Antibody variable-domain designs against the acyl carrier protein of Actinomyces graevenitzii

A serine flanked by aspartate and leucine is the landmark of this site on the Actinomyces graevenitzii acyl carrier protein. In this protein family, that serine normally carries the phosphopantetheine arm. The binding outcomes below are judged from the interfaces of predicted structures, so both structures and outcomes are computed, not measured.

Target sequence: MAHERSEIVKAIAQIVNEETGVDAARVVEGASFAADLDIDSLDLLSITTRIEEHFNITIADTQATALRTVGEAVDLVASLES

Starting antibody Fv: VH: EVQLVESGGGLVQPGGSLRLSCAASGFTFFALIYHWVRQAPGKGLEWVASIDVITGNTYYADSVKGRFTISADTSKNTAYLQMNSLRAEDTAVYYCARAVISRSDRSIPKDYWGQGTLVTVSS VL: DIQMTQSPSSLSASVGDRVTITCRASQSRDNYFAWYQQKPGKAPKLLIYSASTLQSGVPSRFSGSRSGTDFTLTISSLQPEDFATYYCQQYYKGRLTFGQGTKVEIK

Structure prediction before any mutation:
Amino acid sequence: MAHERSEIVKAIAQIVNEETGVDAARVVEGASFAADLDIDSLDLLSITTRIEEHFNITIADTQATALRTVGEAVDLVASLES
Amino acid sequence: EVQLVESGGGLVQPGGSLRLSCAASGFTFFALIYHWVRQAPGKGLEWVASIDVITGNTYYADSVKGRFTISADTSKNTAYLQMNSLRAEDTAVYYCARAVISRSDRSIPKDYWGQGTLVTVSS
Amino acid sequence: DIQMTQSPSSLSASVGDRVTITCRASQSRDNYFAWYQQKPGKAPKLLIYSASTLQSGVPSRFSGSRSGTDFTLTISSLQPEDFATYYCQQYYKGRLTFGQGTKVEIK
Repeated sequence: MAHERSEIVKAIAQIVNEETGVDAARVVEGASFAADLDIDSLDLLSITTRIEEHFNITIADTQATALRTVGEAVDLVASLES
Repeated sequence: EVQLVESGGGLVQPGGSLRLSCAASGFTFFALIYHWVRQAPGKGLEWVASIDVITGNTYYADSVKGRFTISADTSKNTAYLQMNSLRAEDTAVYYCARAVISRSDRSIPKDYWGQGTLVTVSS
Repeated sequence: DIQMTQSPSSLSASVGDRVTITCRASQSRDNYFAWYQQKPGKAPKLLIYSASTLQSGVPSRFSGSRSGTDFTLTISSLQPEDFATYYCQQYYKGRLTFGQGTKVEIK
């Protein structure tokens, strides 16, 4: 089932908070995982596993490690749901 | 066969420099983070430095910050530790460890360690 | 910085004993907490990751648990090959912190 972007952002923000402790309010589409949120590649792969579970989608490891911003993660989820 | 092999250790005078290498081979999936961890004779494990090979971010223990530099060459599957201004307390076996993740193959170990390379800093 | 206090620093036990090693962290995070075993002259070997998940190939007599900021490694029935030093380790934002180690000696 496809989700609106705002729903995807909200779910990702909650997952990021649960996995890393980063304040969900900081998890906005323009935020860079590494530069803005101090999320390393290990955290990002854990986050993407939770995203896969939440949205019932499959994200390749190469797609996961290519994500730079929250907005890119939202784009990826939206594309994989369609 | 997955292997990590450290090299570059040896005897050096205080104030000297050494460059350690950690060559990775046999990996068929993502390498995420290299760690350098050292162990002084008869002592416990001490983390030294890390590099996230995807973002390029580096991290250092306070005891080595400003003196050591970690780097990686992903085309050679190799991480490096440049050690400058060496002190007697830097004497240790230096281990390279590499965190890997494959979400599709659960049989693969989550981290790998090399055999260690001895660095001795002595007059 | 996360501080790790591991106890005891050493212990002696008989084959078949239940052994418990505790590591107290100044901050509590499950997903990147690990236990390592190290035998003399060897690199550390991962036993448990994510506080309680057993690494592949590790005997089921090893287990990990957490209560608040206290993490515990348990060996349910000590075997002769379990003579080693054990370290807790936490990963946080690219940084590792190790406990001081616990040397387990077989009586």

Residues are numbered sequentially along each chain, with no antibody numbering scheme. Binder residues are introduced as heavy-chain or light-chain; all others are the target's.

In the starting model, heavy-chain Asp52 hydrogen-bonds to target Ser41, while the light chain meets Asp40, Leu42 and Asp43. Heavy-chain Arg103 reaches the acidic pair Glu52 and Asp61. This design is the first running best.

1. Light-chain Tyr32 to Pro, in CDR-L1, comes out behind in the prediction. The tyrosine lies against target Leu42 and Asp43 and hydrogen-bonds to the latter. Proline offers neither the reach nor a hydrogen-bond donor, which may explain the loss, although the variant cannot be placed reliably.

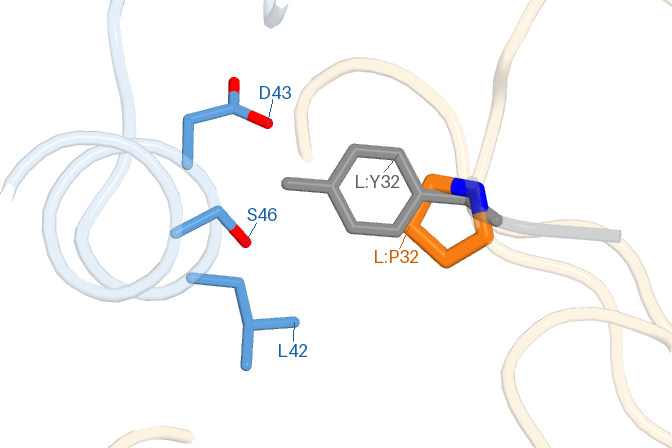
Light-chain Tyr32 to Pro beside target Leu42, Asp43 and Ser46, with the old side chain gray, the new one orange and target residues blue. These views use one predicted model apiece and draw its polar contacts as dashes; the text counts only contacts that most of the models share.

2. Light-chain Asn31 to Ala with light-chain Tyr32 to Leu also falls behind. The asparagine only grazes target Glu19, and leucine cannot reproduce the tyrosine's bond to Asp43. Position 32 may therefore need a polar tip, but the mutations are not separated and the modelled pose is uncertain.

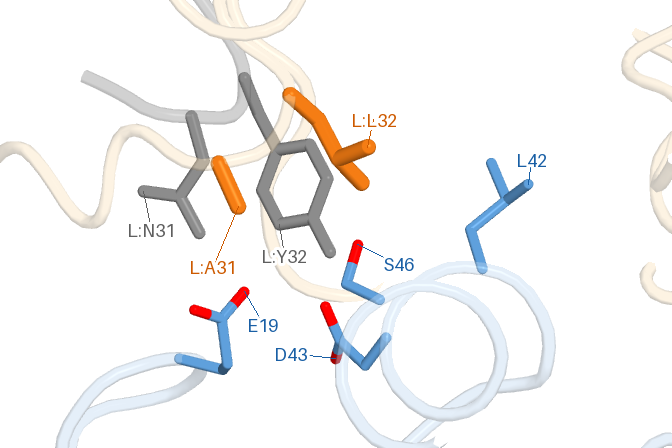
Light-chain Tyr32 to Leu and Asn31 to Ala, with target Glu19, Leu42, Asp43 and Ser46.

3. Heavy-chain Arg103 to Thr, in CDR-H3, comes out about level with the running best. The arginine forms salt bridges with target Glu52 and Asp61 and hydrogen bonds with Thr48 and the Ile59 backbone; threonine merely brushes Asp61. Heavy-chain Arg106 takes over the salt bridges and the backbone bond, which probably compensates. The mutation is not kept.

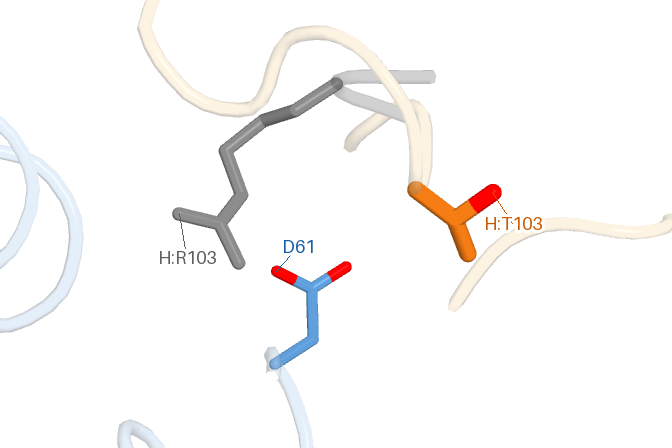
Heavy-chain Arg103 to Thr near target Asp61, with the old binder laid onto the new pose.

4. With light-chain Lys93 to Ser, in CDR-L3, the prediction is essentially unchanged. Serine retains the hydrogen bond to the target's Asp38 backbone but loses the salt bridge to Asp43. A new bridge from light-chain Arg95 to Asp38 may offset this. The starting design stays.

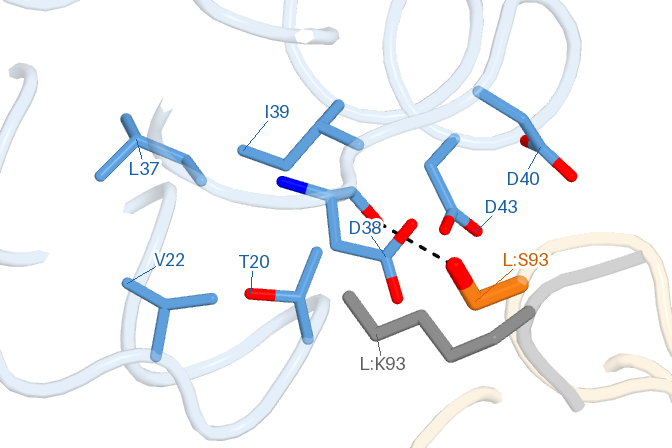
Light-chain Lys93 to Ser, with target residues including Asp38, Asp40 and Asp43.

5. Heavy-chain Thr55 to Leu, in CDR-H2, comes out ahead and becomes the running best. Threonine hardly reaches target Ala34 and Ser41, whereas leucine rests against both, along with Asp40 and Arg68. Heavy-chain Ile54 also gains a backbone hydrogen bond to Arg68. The longer nonpolar side chain appears to fill space that threonine leaves open.

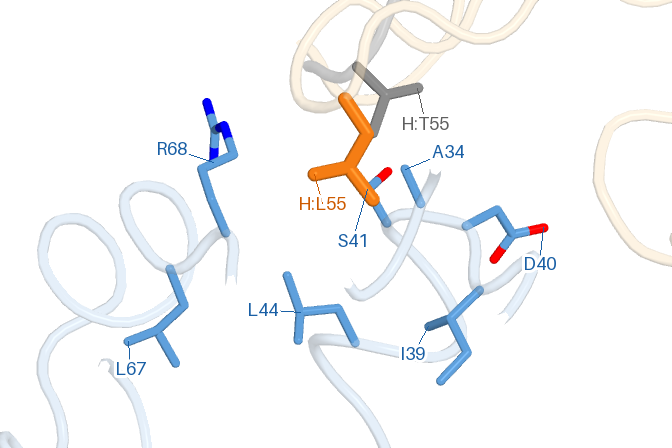
Heavy-chain Thr55 to Leu among target residues including Ala34, Asp40, Ser41 and Arg68.

6. Heavy-chain Asp52 to Gly with light-chain Asn31 to Gly lands behind the running best. The aspartate bonds to both the side chain and backbone of target Ser41, which glycine scarcely contacts. Light-chain position 31 loses only a marginal contact, but light-chain Arg29 and Tyr32 also lose their bonds to Asp43. Either mutation could contribute.

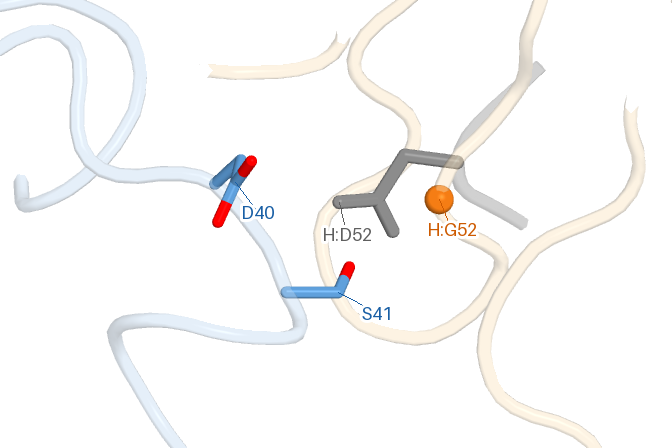
Heavy-chain Asp52 to Gly, with target Asp40 and Ser41.

7. Heavy-chain Asn57 to Thr makes no real difference to the prediction and is not retained. This CDR-H2 asparagine only skims target Ala34, and threonine makes no lasting contact, so little seems to depend on this edge position.

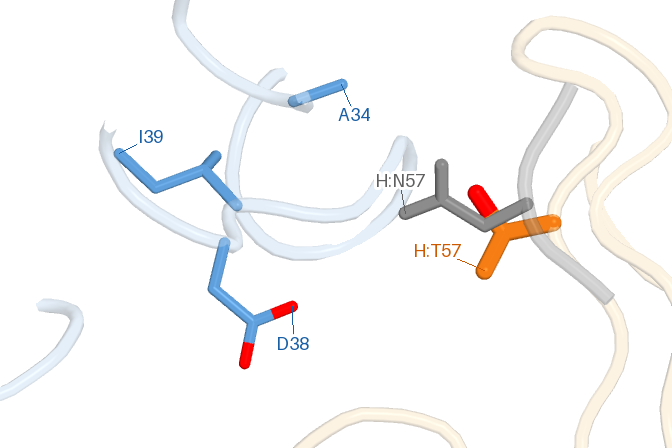
Heavy-chain Asn57 to Thr near target Ala34, Asp38 and Ile39.

8. The pair heavy-chain Asp52 to Leu and heavy-chain Arg103 to Tyr comes out far behind. No dependable pose emerges. Leucine cannot accept hydrogen bonds from target Ser41, and tyrosine lacks the charge to pair with Glu52 and Asp61. Since design 3 tolerates losing Arg103, position 52 is the likelier cause, though the bulky tyrosine may add to it.

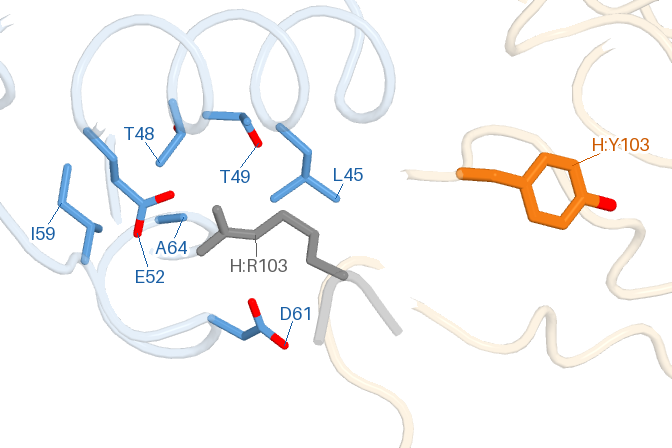
Heavy-chain Arg103 to Tyr, laid onto the earlier design's pose, with target residues including Thr48, Glu52 and Asp61.

9. For light-chain Tyr91 to Leu, in CDR-L3, the prediction is roughly a tie. Leucine preserves the contact with target Leu42 and gives up the hydrogen bond to Asp40, suggesting that the tyrosine hydroxyl is dispensable. The running best is unchanged.

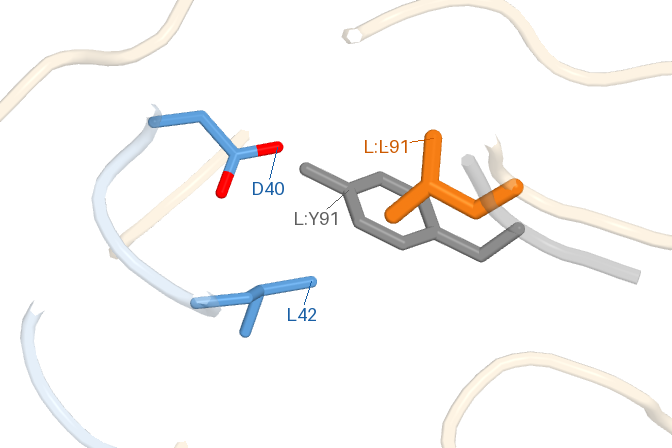
Light-chain Tyr91 to Leu, with target Asp40 and Leu42.

10. Heavy-chain Asp52 to Gln, Ile54 to Met and Arg103 to Lys, together with light-chain Arg29 to Met, put the design far behind. Lysine keeps the salt bridges to target Glu52 and Asp61. Glutamine, however, bonds to Ser41 only through that residue's backbone, and heavy-chain Met54 loses the packing on Ser41 and Thr65. Light-chain Met29 gives up Glu19 and Asp43. The blame cannot be assigned to any one mutation.

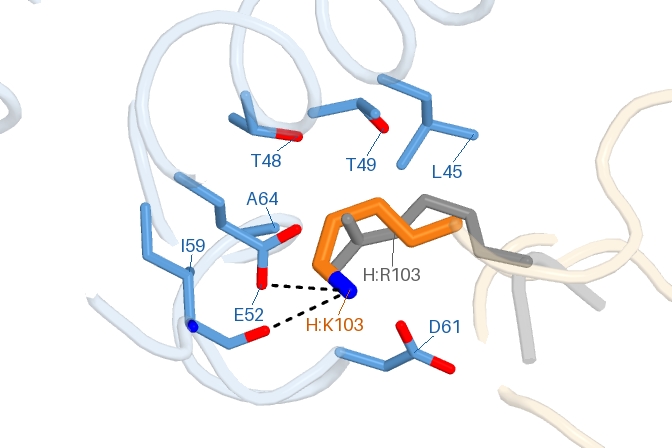
Heavy-chain Arg103 to Lys, with target residues including Glu52, Ile59 and Asp61.

11. On its own, heavy-chain Asp52 to Ile comes out far behind, and the complex is no longer modelled with confidence. A branched hydrocarbon replaces the carboxylate that accepts hydrogen bonds from target Ser41. The result isolates position 52 and suggests that the serine needs a polar partner there.

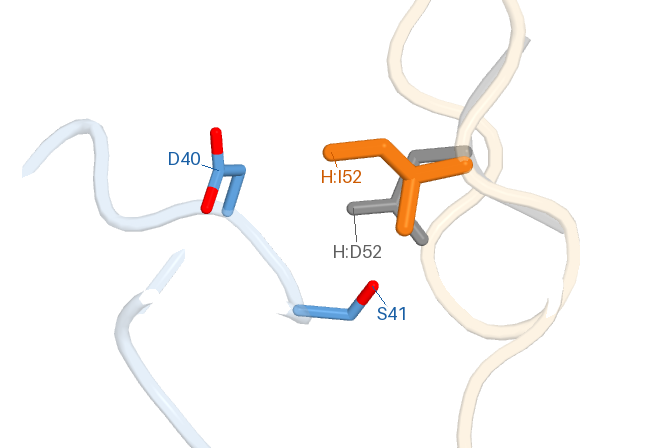
Heavy-chain Asp52 to Ile, laid onto the earlier design's pose, with target Asp40 and Ser41.

12. Heavy-chain Leu32 to Phe with heavy-chain Ile54 to His trails the running best. In CDR-H1, phenylalanine loses leucine's contact with target Leu45. Histidine lies against Thr65 and Ala66 and bonds to the Thr65 backbone, but leaves Ser41. The new contacts apparently do not repay the lost packing, though the two mutations' shares are unknown.

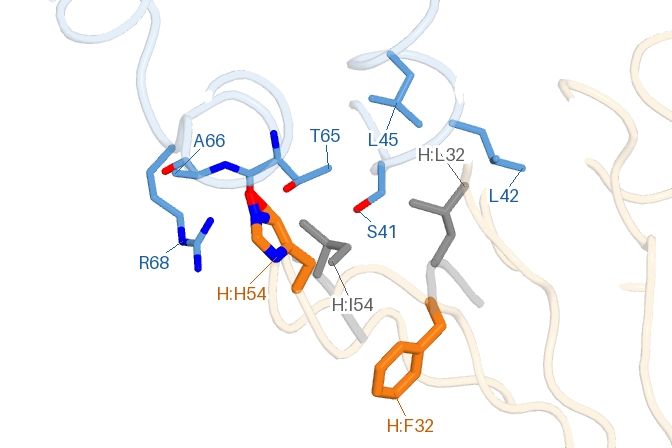
Heavy-chain Ile54 to His and Leu32 to Phe, with target residues including Ser41, Leu45 and Thr65.

13. Heavy-chain Ile54 to Ser drops far behind in the prediction. Serine keeps the backbone bond to target Arg68 and adds a bond to the Thr65 backbone, yet isoleucine's packing against Ser41 and Thr65 disappears. Methionine and histidine also lose the Ser41 contact, so nonpolar bulk of the right shape seems to matter more here than an extra hydrogen bond.

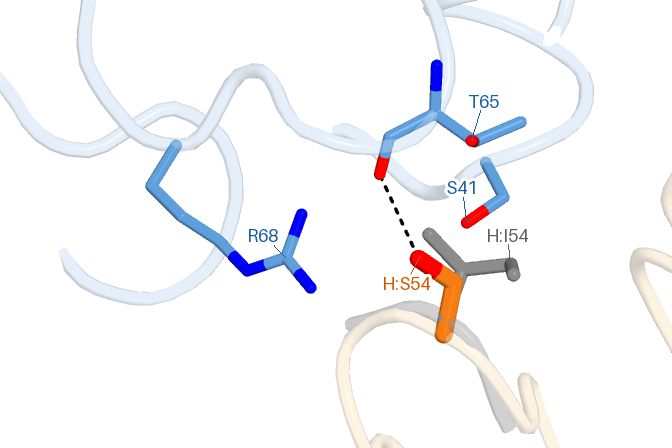
Heavy-chain Ile54 to Ser, with target Ser41, Thr65 and Arg68.

14. The prediction puts heavy-chain Ile33 to Phe ahead, making it the running best. Both side chains at this CDR-H1 position contact target Leu42, which the broader ring may cover better. Meanwhile, heavy-chain Arg106 replaces Arg103 at Glu52 and the Ile59 backbone and also pairs with Asp61. The contacts alone do not settle where the gain arises.

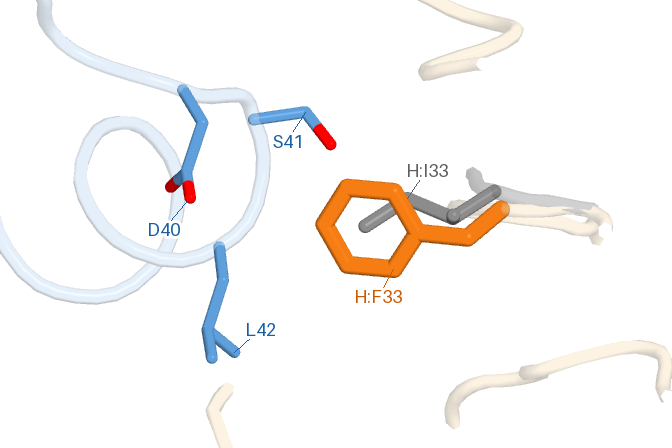
Heavy-chain Ile33 to Phe, with target Asp40, Ser41 and Leu42.

15. Heavy-chain Asp52 to Lys comes out far behind, with no trustworthy pose. Lysine is longer, oppositely charged and unable to accept the hydrogen bonds from target Ser41. Although Asp40 is nearby, a positive charge seems a poor substitute for a short acceptor.

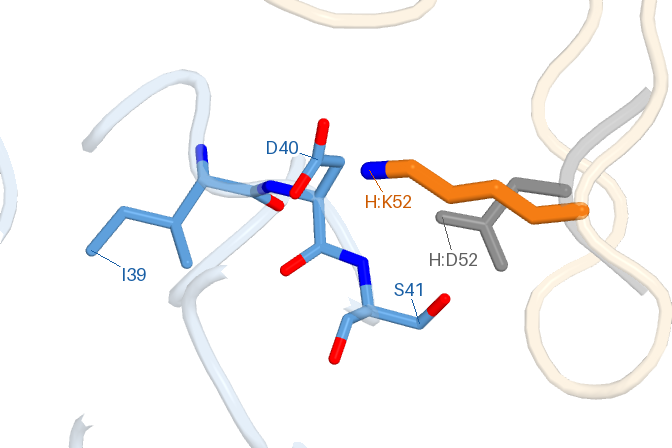
Heavy-chain Asp52 to Lys, laid onto the earlier design's pose, with target Ile39, Asp40 and Ser41.

16. Light-chain Gln55 to Asp with light-chain Tyr91 to Phe moves ahead, and both are carried forward. Position 55, in CDR-L2, stays clear of the target before and after. Phenylalanine loses tyrosine's bond to target Asp40 and its packing on Leu42. Asp40 instead gains a salt bridge from light-chain Arg29 and contact with heavy-chain Phe33. This exchange may help, but neither mutation can be credited alone.

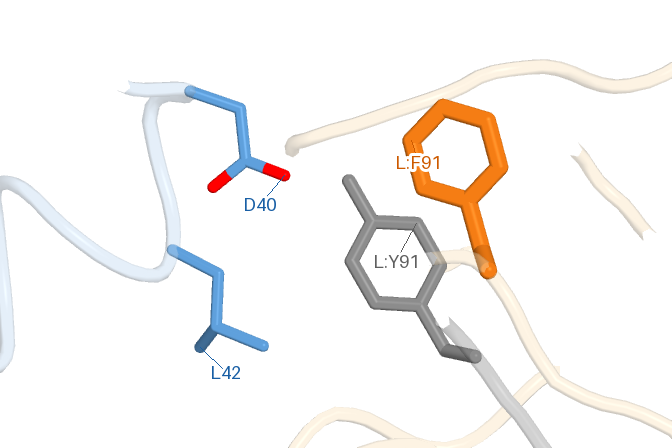
Light-chain Tyr91 to Phe, with target Asp40 and Leu42.

17. Heavy-chain Phe30 to Ile, Asn57 to Thr and Pro109 to Ala, combined with light-chain Tyr32 to Arg, come out ahead and form the new running best. The arginine keeps the contact with target Leu42 and adds salt bridges to Asp40 and Asp43, as light-chain Arg29 moves from Asp40 to the Glu19 backbone. Heavy-chain Ile30 holds Asp61 and Thr65 but releases Leu45, Thr57 remains peripheral, and Ala109 largely withdraws from Leu42. The new charge pairing is a plausible source of the gain, but is not tested separately.

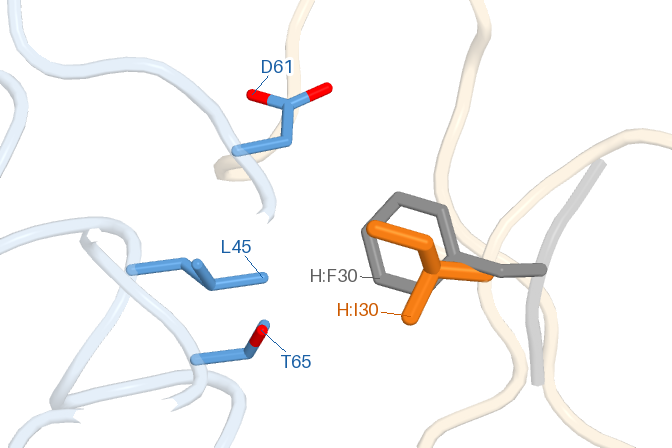
Heavy-chain Phe30 to Ile, with target Leu45, Asp61 and Thr65.

18. Heavy-chain Arg106 to Gln comes out behind. The arginine lies along target Leu45, hydrogen-bonds to Thr48 and the Ile59 backbone, and bridges Glu52 and Asp61; glutamine holds none of these. Heavy-chain Arg103 recovers some of them, but heavy-chain Ile30, Leu32 and Phe33 each lose packing. The arginines thus seem only partly interchangeable in this background.

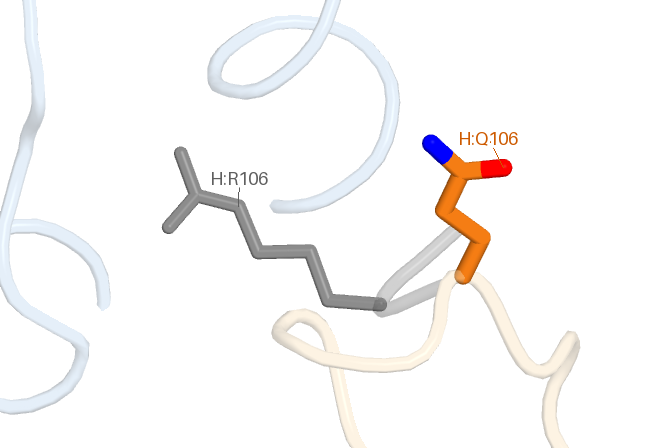
Heavy-chain Arg106 to Gln, with the old binder laid onto the new pose and no target residue close enough to draw.

Design 17 is the overall best, far ahead of the start in the prediction and with a confidently modelled interface. It carries heavy-chain Ile30, Phe33, Leu55, Thr57 and Ala109, and light-chain Arg32, Asp55 and Phe91.

Final sequence: VH: EVQLVESGGGLVQPGGSLRLSCAASGFTFIALFYHWVRQAPGKGLEWVASIDVILGTTYYADSVKGRFTISADTSKNTAYLQMNSLRAEDTAVYYCARAVISRSDRSIAKDYWGQGTLVTVSS VL: DIQMTQSPSSLSASVGDRVTITCRASQSRDNRFAWYQQKPGKAPKLLIYSASTLDSGVPSRFSGSRSGTDFTLTISSLQPEDFATYYCQQFYKGRLTFGQGTKVEIK

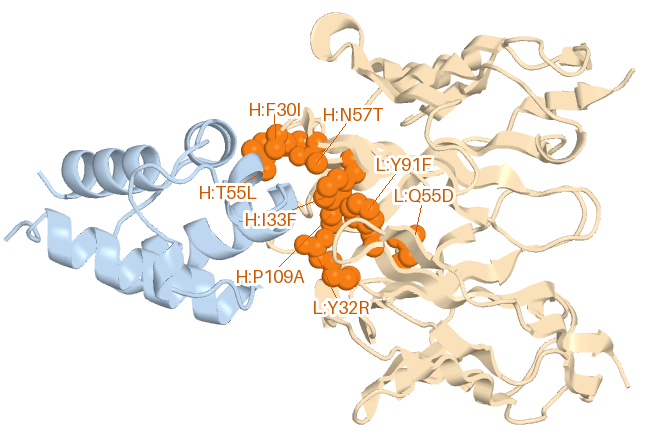
The whole final complex, with the target pale blue, the binder pale orange and side chains that differ from the start as orange spheres.

The predictions favor a binder built around target Ser41, with a short hydrogen-bond acceptor, heavy-chain Asp52, meeting its side chain and backbone. They favor nonpolar packing around this pair: heavy-chain Ile54 toward Thr65, Leu55 toward Ala34 and Arg68, and an aromatic ring at position 33 over Leu42. Heavy-chain Leu32 covers Leu45, and Ile30 lies against Asp61 and Thr65.

The best model also supplies positive charge to both acidic patches. Heavy-chain Arg106 serves target Glu52 and Asp61, while light-chain Arg32 serves Asp40 and Asp43, although its individual benefit is inferred. Heavy-chain position 57 and light-chain positions 91 and 93 appear more permissive.

The predictions argue against replacing heavy-chain Asp52, trading the packing of heavy-chain Ile54 for a small polar group, or neutralizing heavy-chain Arg106 once it occupies the acidic patch. Less firmly, they disfavor purely nonpolar side chains at light-chain position 32.